# Substitutions in a minibinder against a GNAT family N-acetyltransferase

The target is a GNAT family N-acetyltransferase from Alphaproteobacteria.

Target sequence: MDHPEARPATTADLPEVHALIESAYRGDTAKAGWTHEADLLEGPRTSLEALEAILGNPDELLLLFRDGSAIIGCVHLTRLSATSAYFGLLTVQPGRQSGGLGKHIIATAEREAMRRFGARTMELSVVSQRPELIAYYTRRGYIETGDMKPFPIPLDPPFFLAVMRKPLENTI

Starting binder sequence: SNFSDEEIQYKANQAEIILNYLDEAFMFYEESEDDDLVKLLSQFTMFKNFSEEDLRVIVRIVKSR

This is the structural model for those sequences.
């Protein structure tokens, strides 16, 4: 068994998941408040309260990936409609980013969205100013829709999130 | 190209903040090619007076941290 199996998160998992997400978002510099712009940086990328809310919402799912007892990855699924889902908070333990775990998490999220939500389309958002991320998702079958959302942090020039979508197929 | 070491370090601090904003939790900027990061940083008003050569130095400083 070369890839970790996905499990829905429980309340007991949340402190470890929160720590994983915080560790995977780099930069003591970002937390140090270097400028007015840096001082506007949100606190943690998520909170325990936000993660708890996911567990209480039947339209959301937090999936965990383990190596033994340790949580090494996660992803957050949201049902957008009867036929579409969204994923975010794709997280891989620092030091594992080159091992293909991200690809495995995405594929698992797609299967689980079809199985649990009946989704026929998966959506995601990526910062438009990082073309290598757009290329990464394009290689996974995602297509830019042309829709853009404002990035929540004010920068000069302003950032946008490019919306990408993929049709999901029942492979078996 | 005529920026002092102090100016370069200050700009590297600013670049690090931006790159940390833009990281995905599965794909750190250290995994990106230097030229891709140079092109990214060149888009921001705060780096408009820096050449590609200067930005490459800044990217290497940030990656060395």
């Amino acid at each position: 068994m070369d890839h970790p199996e996905a499990r829905p998160a429980t309340t007991a998992d949340l402190p470890e998941v929160h720590a994983l997400i915080e560790s995977a978002y780099r930069g003591d510099t970002a937390k140090a408040g270097w400028t007015h712009e840096a001082d506007l940086l949100e606190g943690p990328r998520t909170s325990l309260e936000a993660l708890e809310a996911i567990l209480g919402n039947p339209d959301e799912l937090l999936l965990l990936f383990r190596d033994g007892s340790a949580i090494i990855g996660c992803v957050h699924l949201t049902r957008l409609s009867a036929t579409s889902a969204y994923f975010g908070l794709l997280t891989v333990q620092p030091g594992r980013q080159s091992g293909g775990l991200g690809k495995h998490i995405i594929a698992t999220a797609e299967r689980e969205a079809m199985r649990r939500f009946g989704a026929r389309t998966m959506e995601l958002s990526v910062v438009s100013q990082r073309p290598e991320l757009i290329a990464y998702y394009t290689r996974r079958g995602y297509i830019e829709t042309g829709d853009m959302k404002p990035f929540p942090i004010p920068l000069d020039p302003p950032f946008f999130l490019a919306v990408m979508r993929k049709p999901l197929e029942n492979t078996i | 190209s005529n920026f002092s070491d102090e100016e370069i370090q200050y700009k590297a601090n600013q670049a690090e903040i931006i790159l940390n904003y833009l990281d995905e939790a599965f794909m750190f900027y250290e995994e990106s090619e230097d030229d891709d990061l140079v092109k990214l940083l060149s888009q921001f008003t705060m780096f408009k007076n820096f050449s590609e050569e200067d930005l490459r130095v800044i990217v290497r400083i940030v990656k060395s941290r």

Every structure and binding outcome described here is a computational prediction, not a measurement.

Round 1. Y29→I changes a binder loop tyrosine that rests against target R26. In models of the complex, the variant binds less favorably than the starting design, which remains the running best. The isoleucine cannot be placed reliably. A flat aromatic ring may suit the arginine's guanidinium group better than a short, branched side chain does.

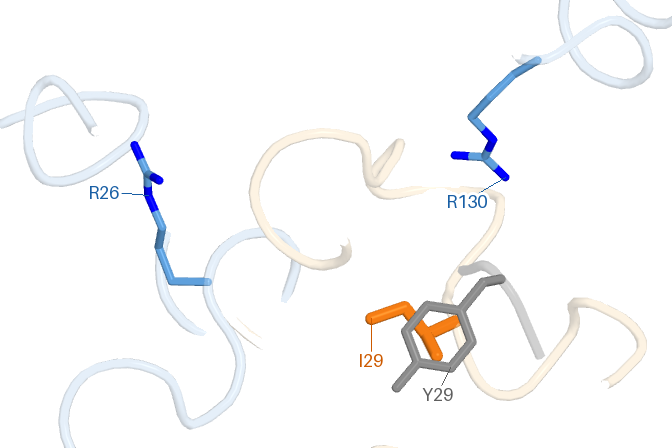
Y29→I near target R26 and R130, with the old side chain in gray, the new one in orange and target residues in blue. In every panel, a dashed line is a polar contact in that particular model; the discussion ignores those that don't recur across predictions.

Round 2. N13→R + L22→Q + L37→D alters two binder helices. In helix 1, N13 grazes target W34, while L22 touches target F159 and hydrogen-bonds through its backbone to target R130. In helix 2, L37 lies at the edge of target E132. The combination makes predicted binding much weaker. No dependable binding arrangement emerges. Replacing two leucines with polar residues could cost hydrophobic packing at the interface or within the binder.

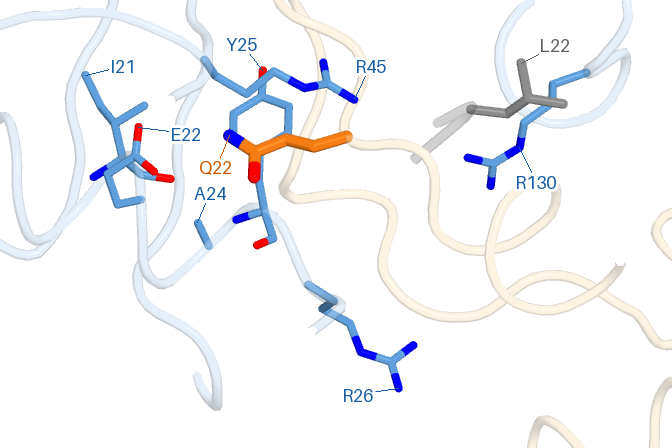
L22→Q overlaid on the earlier pose, with target residues including Y25, R26 and R130.

Round 3. N20→S + A25→L + E30→W changes helix 1 and the loop after it. Binder N20 only brushes target R26, G27 and T29; A25 nestles against target A24, Y25 and T91; and E30 forms a salt bridge with target R26. The variant is predicted to bind far less tightly than the running best. Its contacts are uncertain, but leucine may crowd the alanine's space, and tryptophan cannot replace the charge pairing.

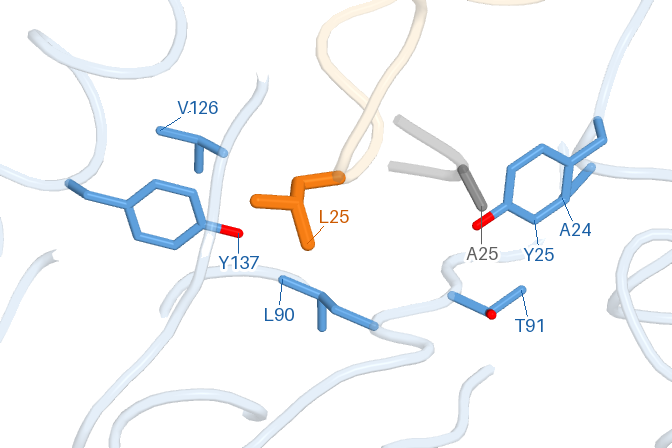
A25→L overlaid on the earlier pose, near target A24, Y25, L90 and T91.

Round 4. Q9→E + A25→P + S32→T again replaces the loop alanine beside target A24, Y25 and T91. Binder Q9, in helix 1, has no lasting target contact, while loop residue S32 hydrogen-bonds to target R130 and E132. With these substitutions, the complex is expected to form more readily, and all three enter the running best. E9 stays off the target, and T32 keeps the serine's bonds. P25 retains the alanine's packing and adds backbone hydrogen bonds to target Q97 and the main chain of target V92. Proline restricts backbone rotation and may hold the loop in a shape suited to those bonds, although this round does not isolate its effect.

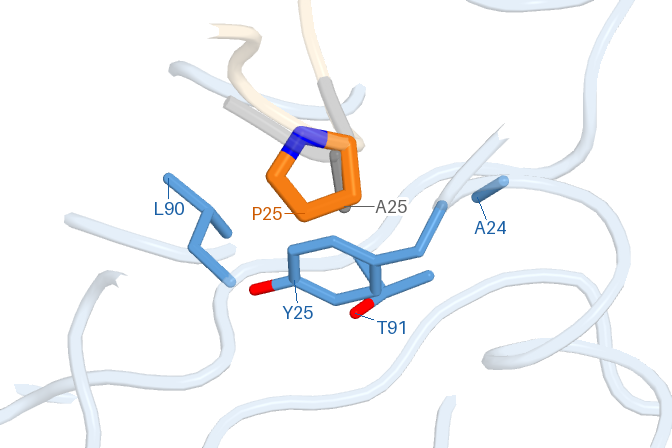
A25→P beside target A24, Y25, L90 and T91.

Round 5. L22→E + L40→H + F44→Y changes binder residues that converge on target F159. L22 also touches target F151, helix 2 residue L40 meets target Q129 and R130, and loop residue F44 meets target L155. The modelled variant binds far less favorably than the running best. It has no trustworthy placement. Each substitution adds polarity around a largely hydrophobic patch, where burying a charge or an unpaired polar group is probably costly.

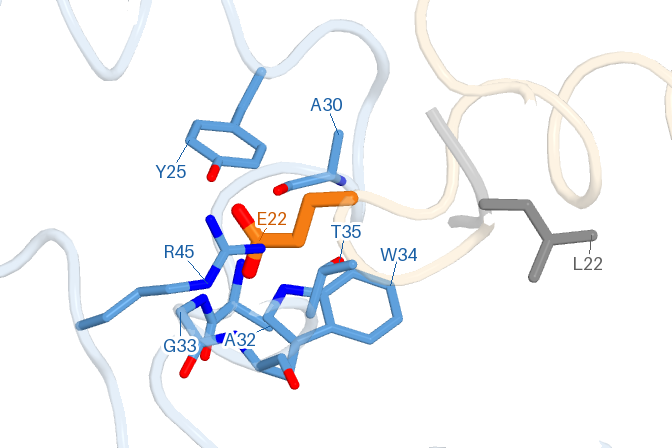
L22→E overlaid on the earlier pose, with target residues including Y25, W34 and R45.

Round 6. P25→A restores the original loop residue, replacing the proline whose backbone bonds to target V92 and Q97. This makes predicted binding much weaker. The alanine's contacts cannot be assigned with confidence. Because binder E9 and T32 remain, the reversal shows that proline itself matters in this background, plausibly by limiting the loop's flexibility.

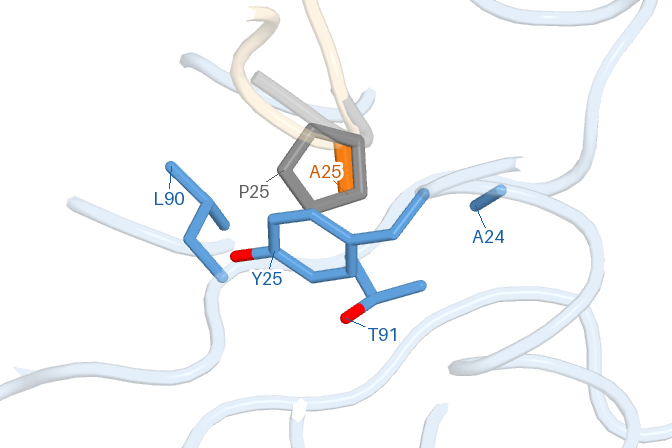
P25→A beside target A24, Y25, L90 and T91.

Round 7. F26→E + M27→V changes the next two positions in the binder loop. F26 sits among target L90, V92, Y136 and Y137, and M27 lies against target L133 and Y136. The variant is computed to bind far less tightly than the running best. Neither new side chain has a reliable position. A carboxylate seems poorly suited to the phenylalanine's hydrophobic pocket, though valine's shorter reach may also contribute.

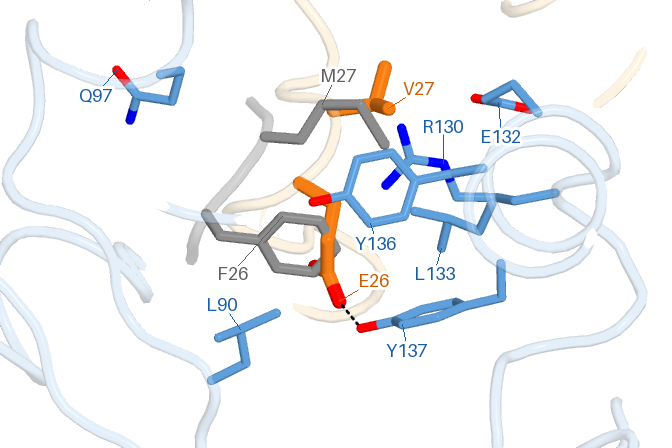
F26→E + M27→V with target L90, L133, Y136 and Y137.

Round 8. E24→W replaces a binder loop glutamate that leans on target L133. Upon this substitution, the complex is expected to form much less readily. The prediction leaves the binder's position unsettled, so contacts offer no explanation. The large indole may simply not fit: a hydrophobic neighbor does not guarantee room for a bigger hydrophobic side chain.

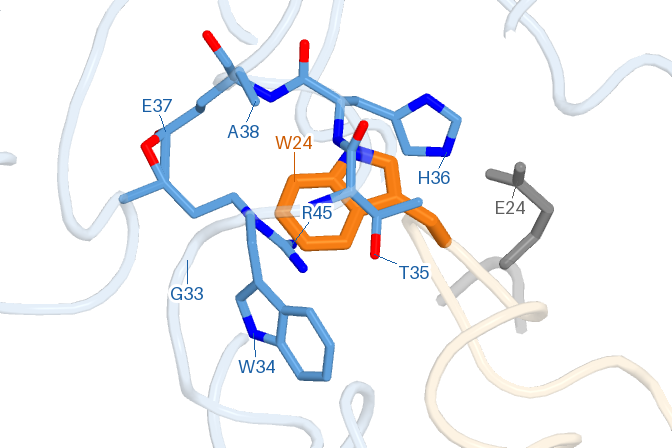
E24→W overlaid on the earlier pose, with target residues including W34, E37 and R45.

Round 9. Y21→M + L22→M + F26→M places methionines in helix 1 and the adjoining loop. Binder Y21 touches target W34 and I153, L22 touches target F151 and F159, and F26 fills the pocket lined by target L90, V92, Y136 and Y137. In the computed complex, the variant binds less favorably than the running best. The binder shifts, with M21 meeting target F151 and I153, and M22 meeting target V127, F151 and F159. M26 loses the pocket contacts and makes only a backbone hydrogen bond to target Y25. Binder P25 trades target A24 and Y25 for L90, and binder D23 loses a salt bridge to target R26. Loss of the aromatic anchor is a plausible cause, but the three effects cannot be separated.

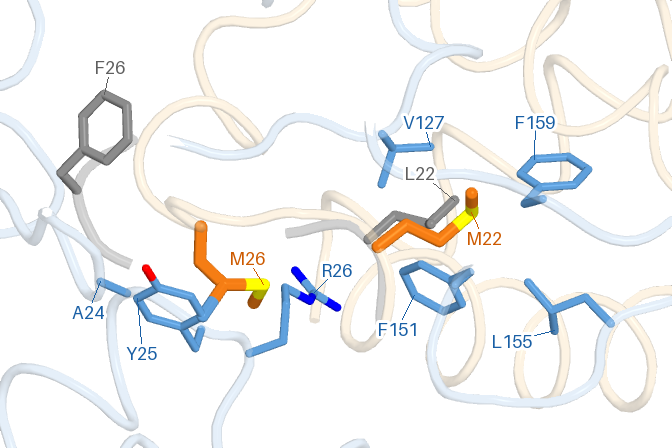
F26→M and L22→M, with the old binder overlaid on the new pose, near target Y25, V127, F151 and F159.

Round 10. P25→N replaces the loop proline that fits against target A24, Y25 and T91. The substitution makes predicted binding much weaker. No clear bound arrangement is found. Asparagine, like alanine and leucine, lacks proline's backbone ring, which fits the idea that this position benefits from a compact, constrained residue.

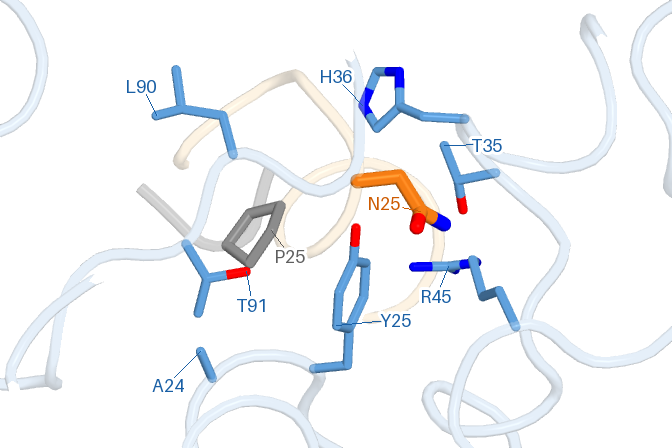
P25→N overlaid on the earlier pose, near target A24, Y25, L90 and T91.

Round 11. F28→Q changes a binder loop residue that contacts target A24, R26, P94 and Q97 and bonds to that Q97 through its backbone. The variant is predicted to bind far more tightly and becomes the running best. Q28 keeps the interactions with target R26, P94 and Q97 and adds hydrogen bonds to the backbone of target S23 and A24. Elsewhere, binder Q43 gains a bond to the backbone of target Q129, while binder M27 loses touch with target L133. The amide probably satisfies main-chain polar groups that a phenyl ring could only cover.

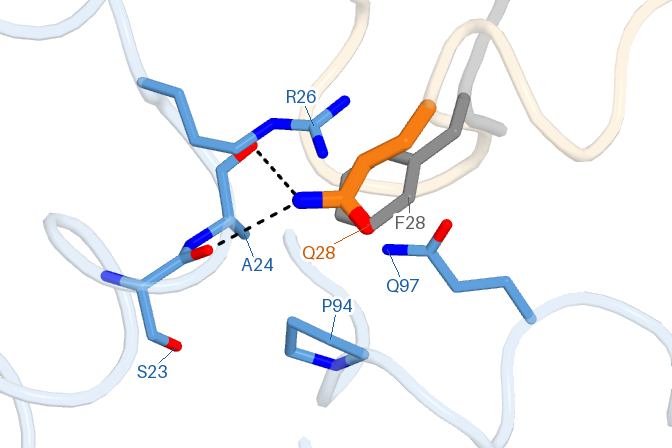
F28→Q among target S23, A24, R26, P94 and Q97.

Round 12. Y21→E + L22→M + F44→Q alters helix 1 and the loop after helix 2. Binder Y21 now contacts target G27, T29 and I153; L22 contacts target F151 and F159; and F44 contacts target L155 and F159. With these changes, the complex is expected to form much less readily. The new contacts are unresolved. Exchanging two aromatic rings for polar groups may leave the hydrophobic patch poorly covered, and the methionine's own effect is unknown.

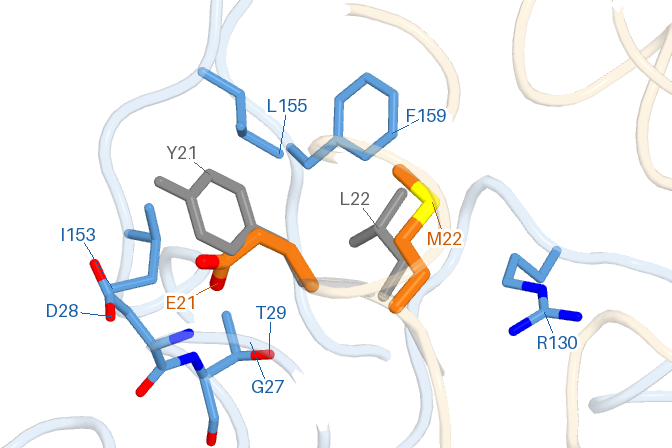
Y21→E and L22→M overlaid on the earlier pose, near target G27, T29, I153 and F159.

Round 13. F26→V + F44→Q replaces two binder loop phenylalanines. F26 occupies its pocket and shares a main-chain hydrogen bond with target L90, while F44 covers target L155 and F159. The modelled variant binds less favorably than the running best. V26 still reaches target L90 and Y136, but loses V92, Y137 and the main-chain bond. Nearby, binder P25 loses its bond to target V92, and binder Q28 its bonds to target S23 and A24. Q44 keeps contact with target F159 and bonds to the backbone of target D156 and P157, and helix 1 gains some packing. These gains apparently do not offset an underfilled pocket and a loosened loop.

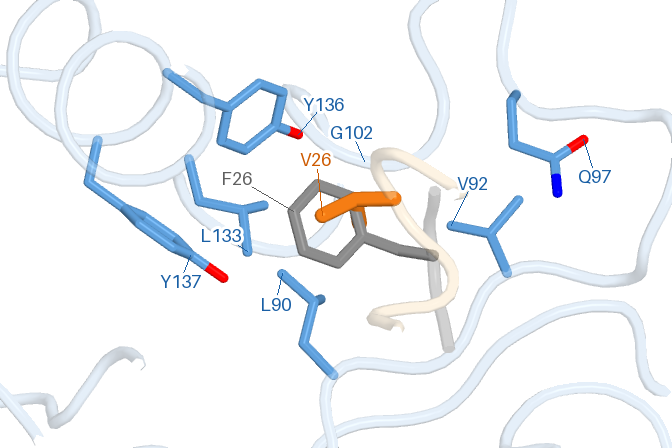
F26→V with target L90, V92, Y136 and Y137.

Round 14. M27→P + Q28→F changes adjacent binder loop residues. M27 touches target Y136, and Q28 bonds to the backbone of target S23 and A24. The pair makes predicted binding much weaker. The variant cannot be positioned with confidence. Phenylalanine undoes round 11, which could account for the loss, and a second proline might also distort the loop.

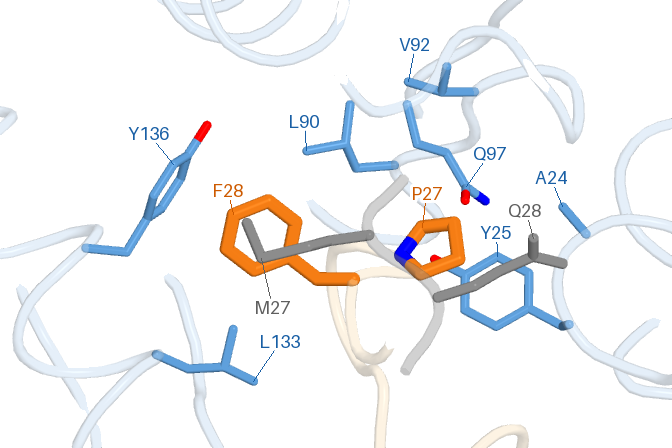
M27→P + Q28→F near target A24, Q97, L133 and Y136.

Round 15. M27→A + L37→F shortens the loop residue against target Y136 and enlarges a helix 2 residue that just reaches target R130. The variant is computed to bind far less tightly than the running best. There are no dependable new contacts to inspect. Alanine may leave a gap beside the target tyrosine, or phenylalanine may disturb the packing of helix 2.

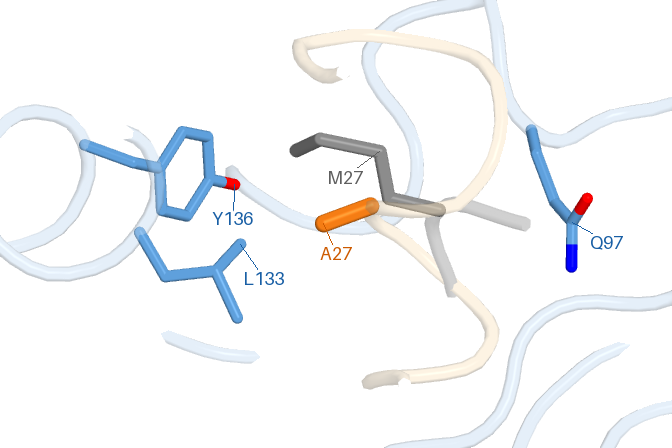
M27→A beside target Q97, L133 and Y136.

Round 16. L22→M + M46→R changes the helix 1 leucine against target F151 and F159, along with a loop methionine that has no persistent target contact. Upon these substitutions, the complex is expected to form more readily, and both enter the running best. M22 keeps the leucine's contacts, including the backbone bond to target R130, and also reaches target V127. R46 forms a salt bridge with target E37. Binder I17 and I18 gain contacts with target A30 and W34, respectively. Binder Y21 trades target G27 and T29 for a backbone bond to target Y25, and binder Y29 leaves target R26. Both flexible hydrophobic packing and charge pairing could help, but neither is isolated. L22→M also appears in rounds 9 and 12, so a substitution from a losing combination can still belong in a better design.

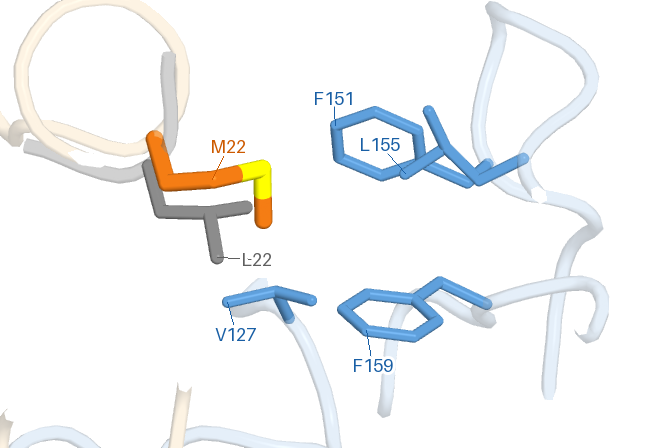
L22→M among target V127, F151, L155 and F159.

The best design overall comes from round 16 and carries Q9→E + L22→M + A25→P + F28→Q + S32→T + M46→R. It is predicted to bind far more favorably than the starting design, and its interface is modelled with confidence.

Final binder sequence: SNFSDEEIEYKANQAEIILNYMDEPFMQYEETEDDDLVKLLSQFTRFKNFSEEDLRVIVRIVKSR

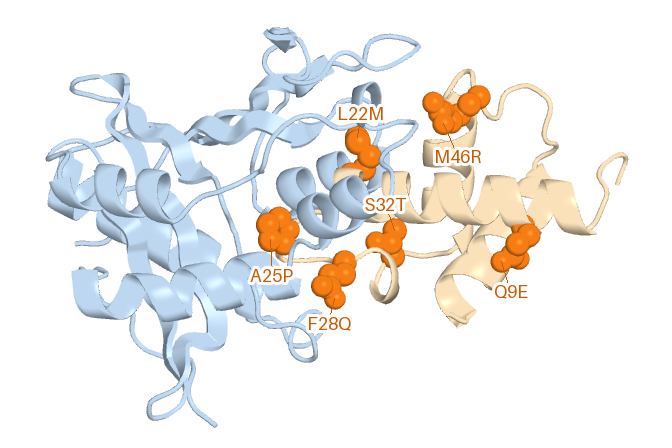
The whole final complex, with the target in pale blue, the binder in pale orange and side chains that differ from the start as orange spheres.

Against this target, the predictions favor a closely fitted loop at binder positions 25 to 28. The clearest preferences are proline at 25, whose backbone bonds to target V92 and Q97, and glutamine at 28, which bonds to the backbone of target S23 and A24. Combined substitutions also support phenylalanine at 26, in the pocket of target L90, V92, Y136 and Y137, and methionine at 27, against target Y136.

Around that loop, the predictions favor hydrophobic or aromatic side chains at binder positions 21, 22 and 44, covering target V127, F151, I153, L155 and F159, with leucine at 40 against target R130. The best design also pairs opposite charges: binder D23 and E30 with target R26, binder E24 with target R45, and binder R46 with target E37. Binder T45 adds hydrogen bonds to target D156.

The predictions disfavor tryptophan at binder position 24, alanine or asparagine at 25, phenylalanine at 28 and isoleucine at 29. Less directly, they argue against a nonaromatic residue at 26, a shorter one at 27, and several polar substitutions at once over the target's hydrophobic patch.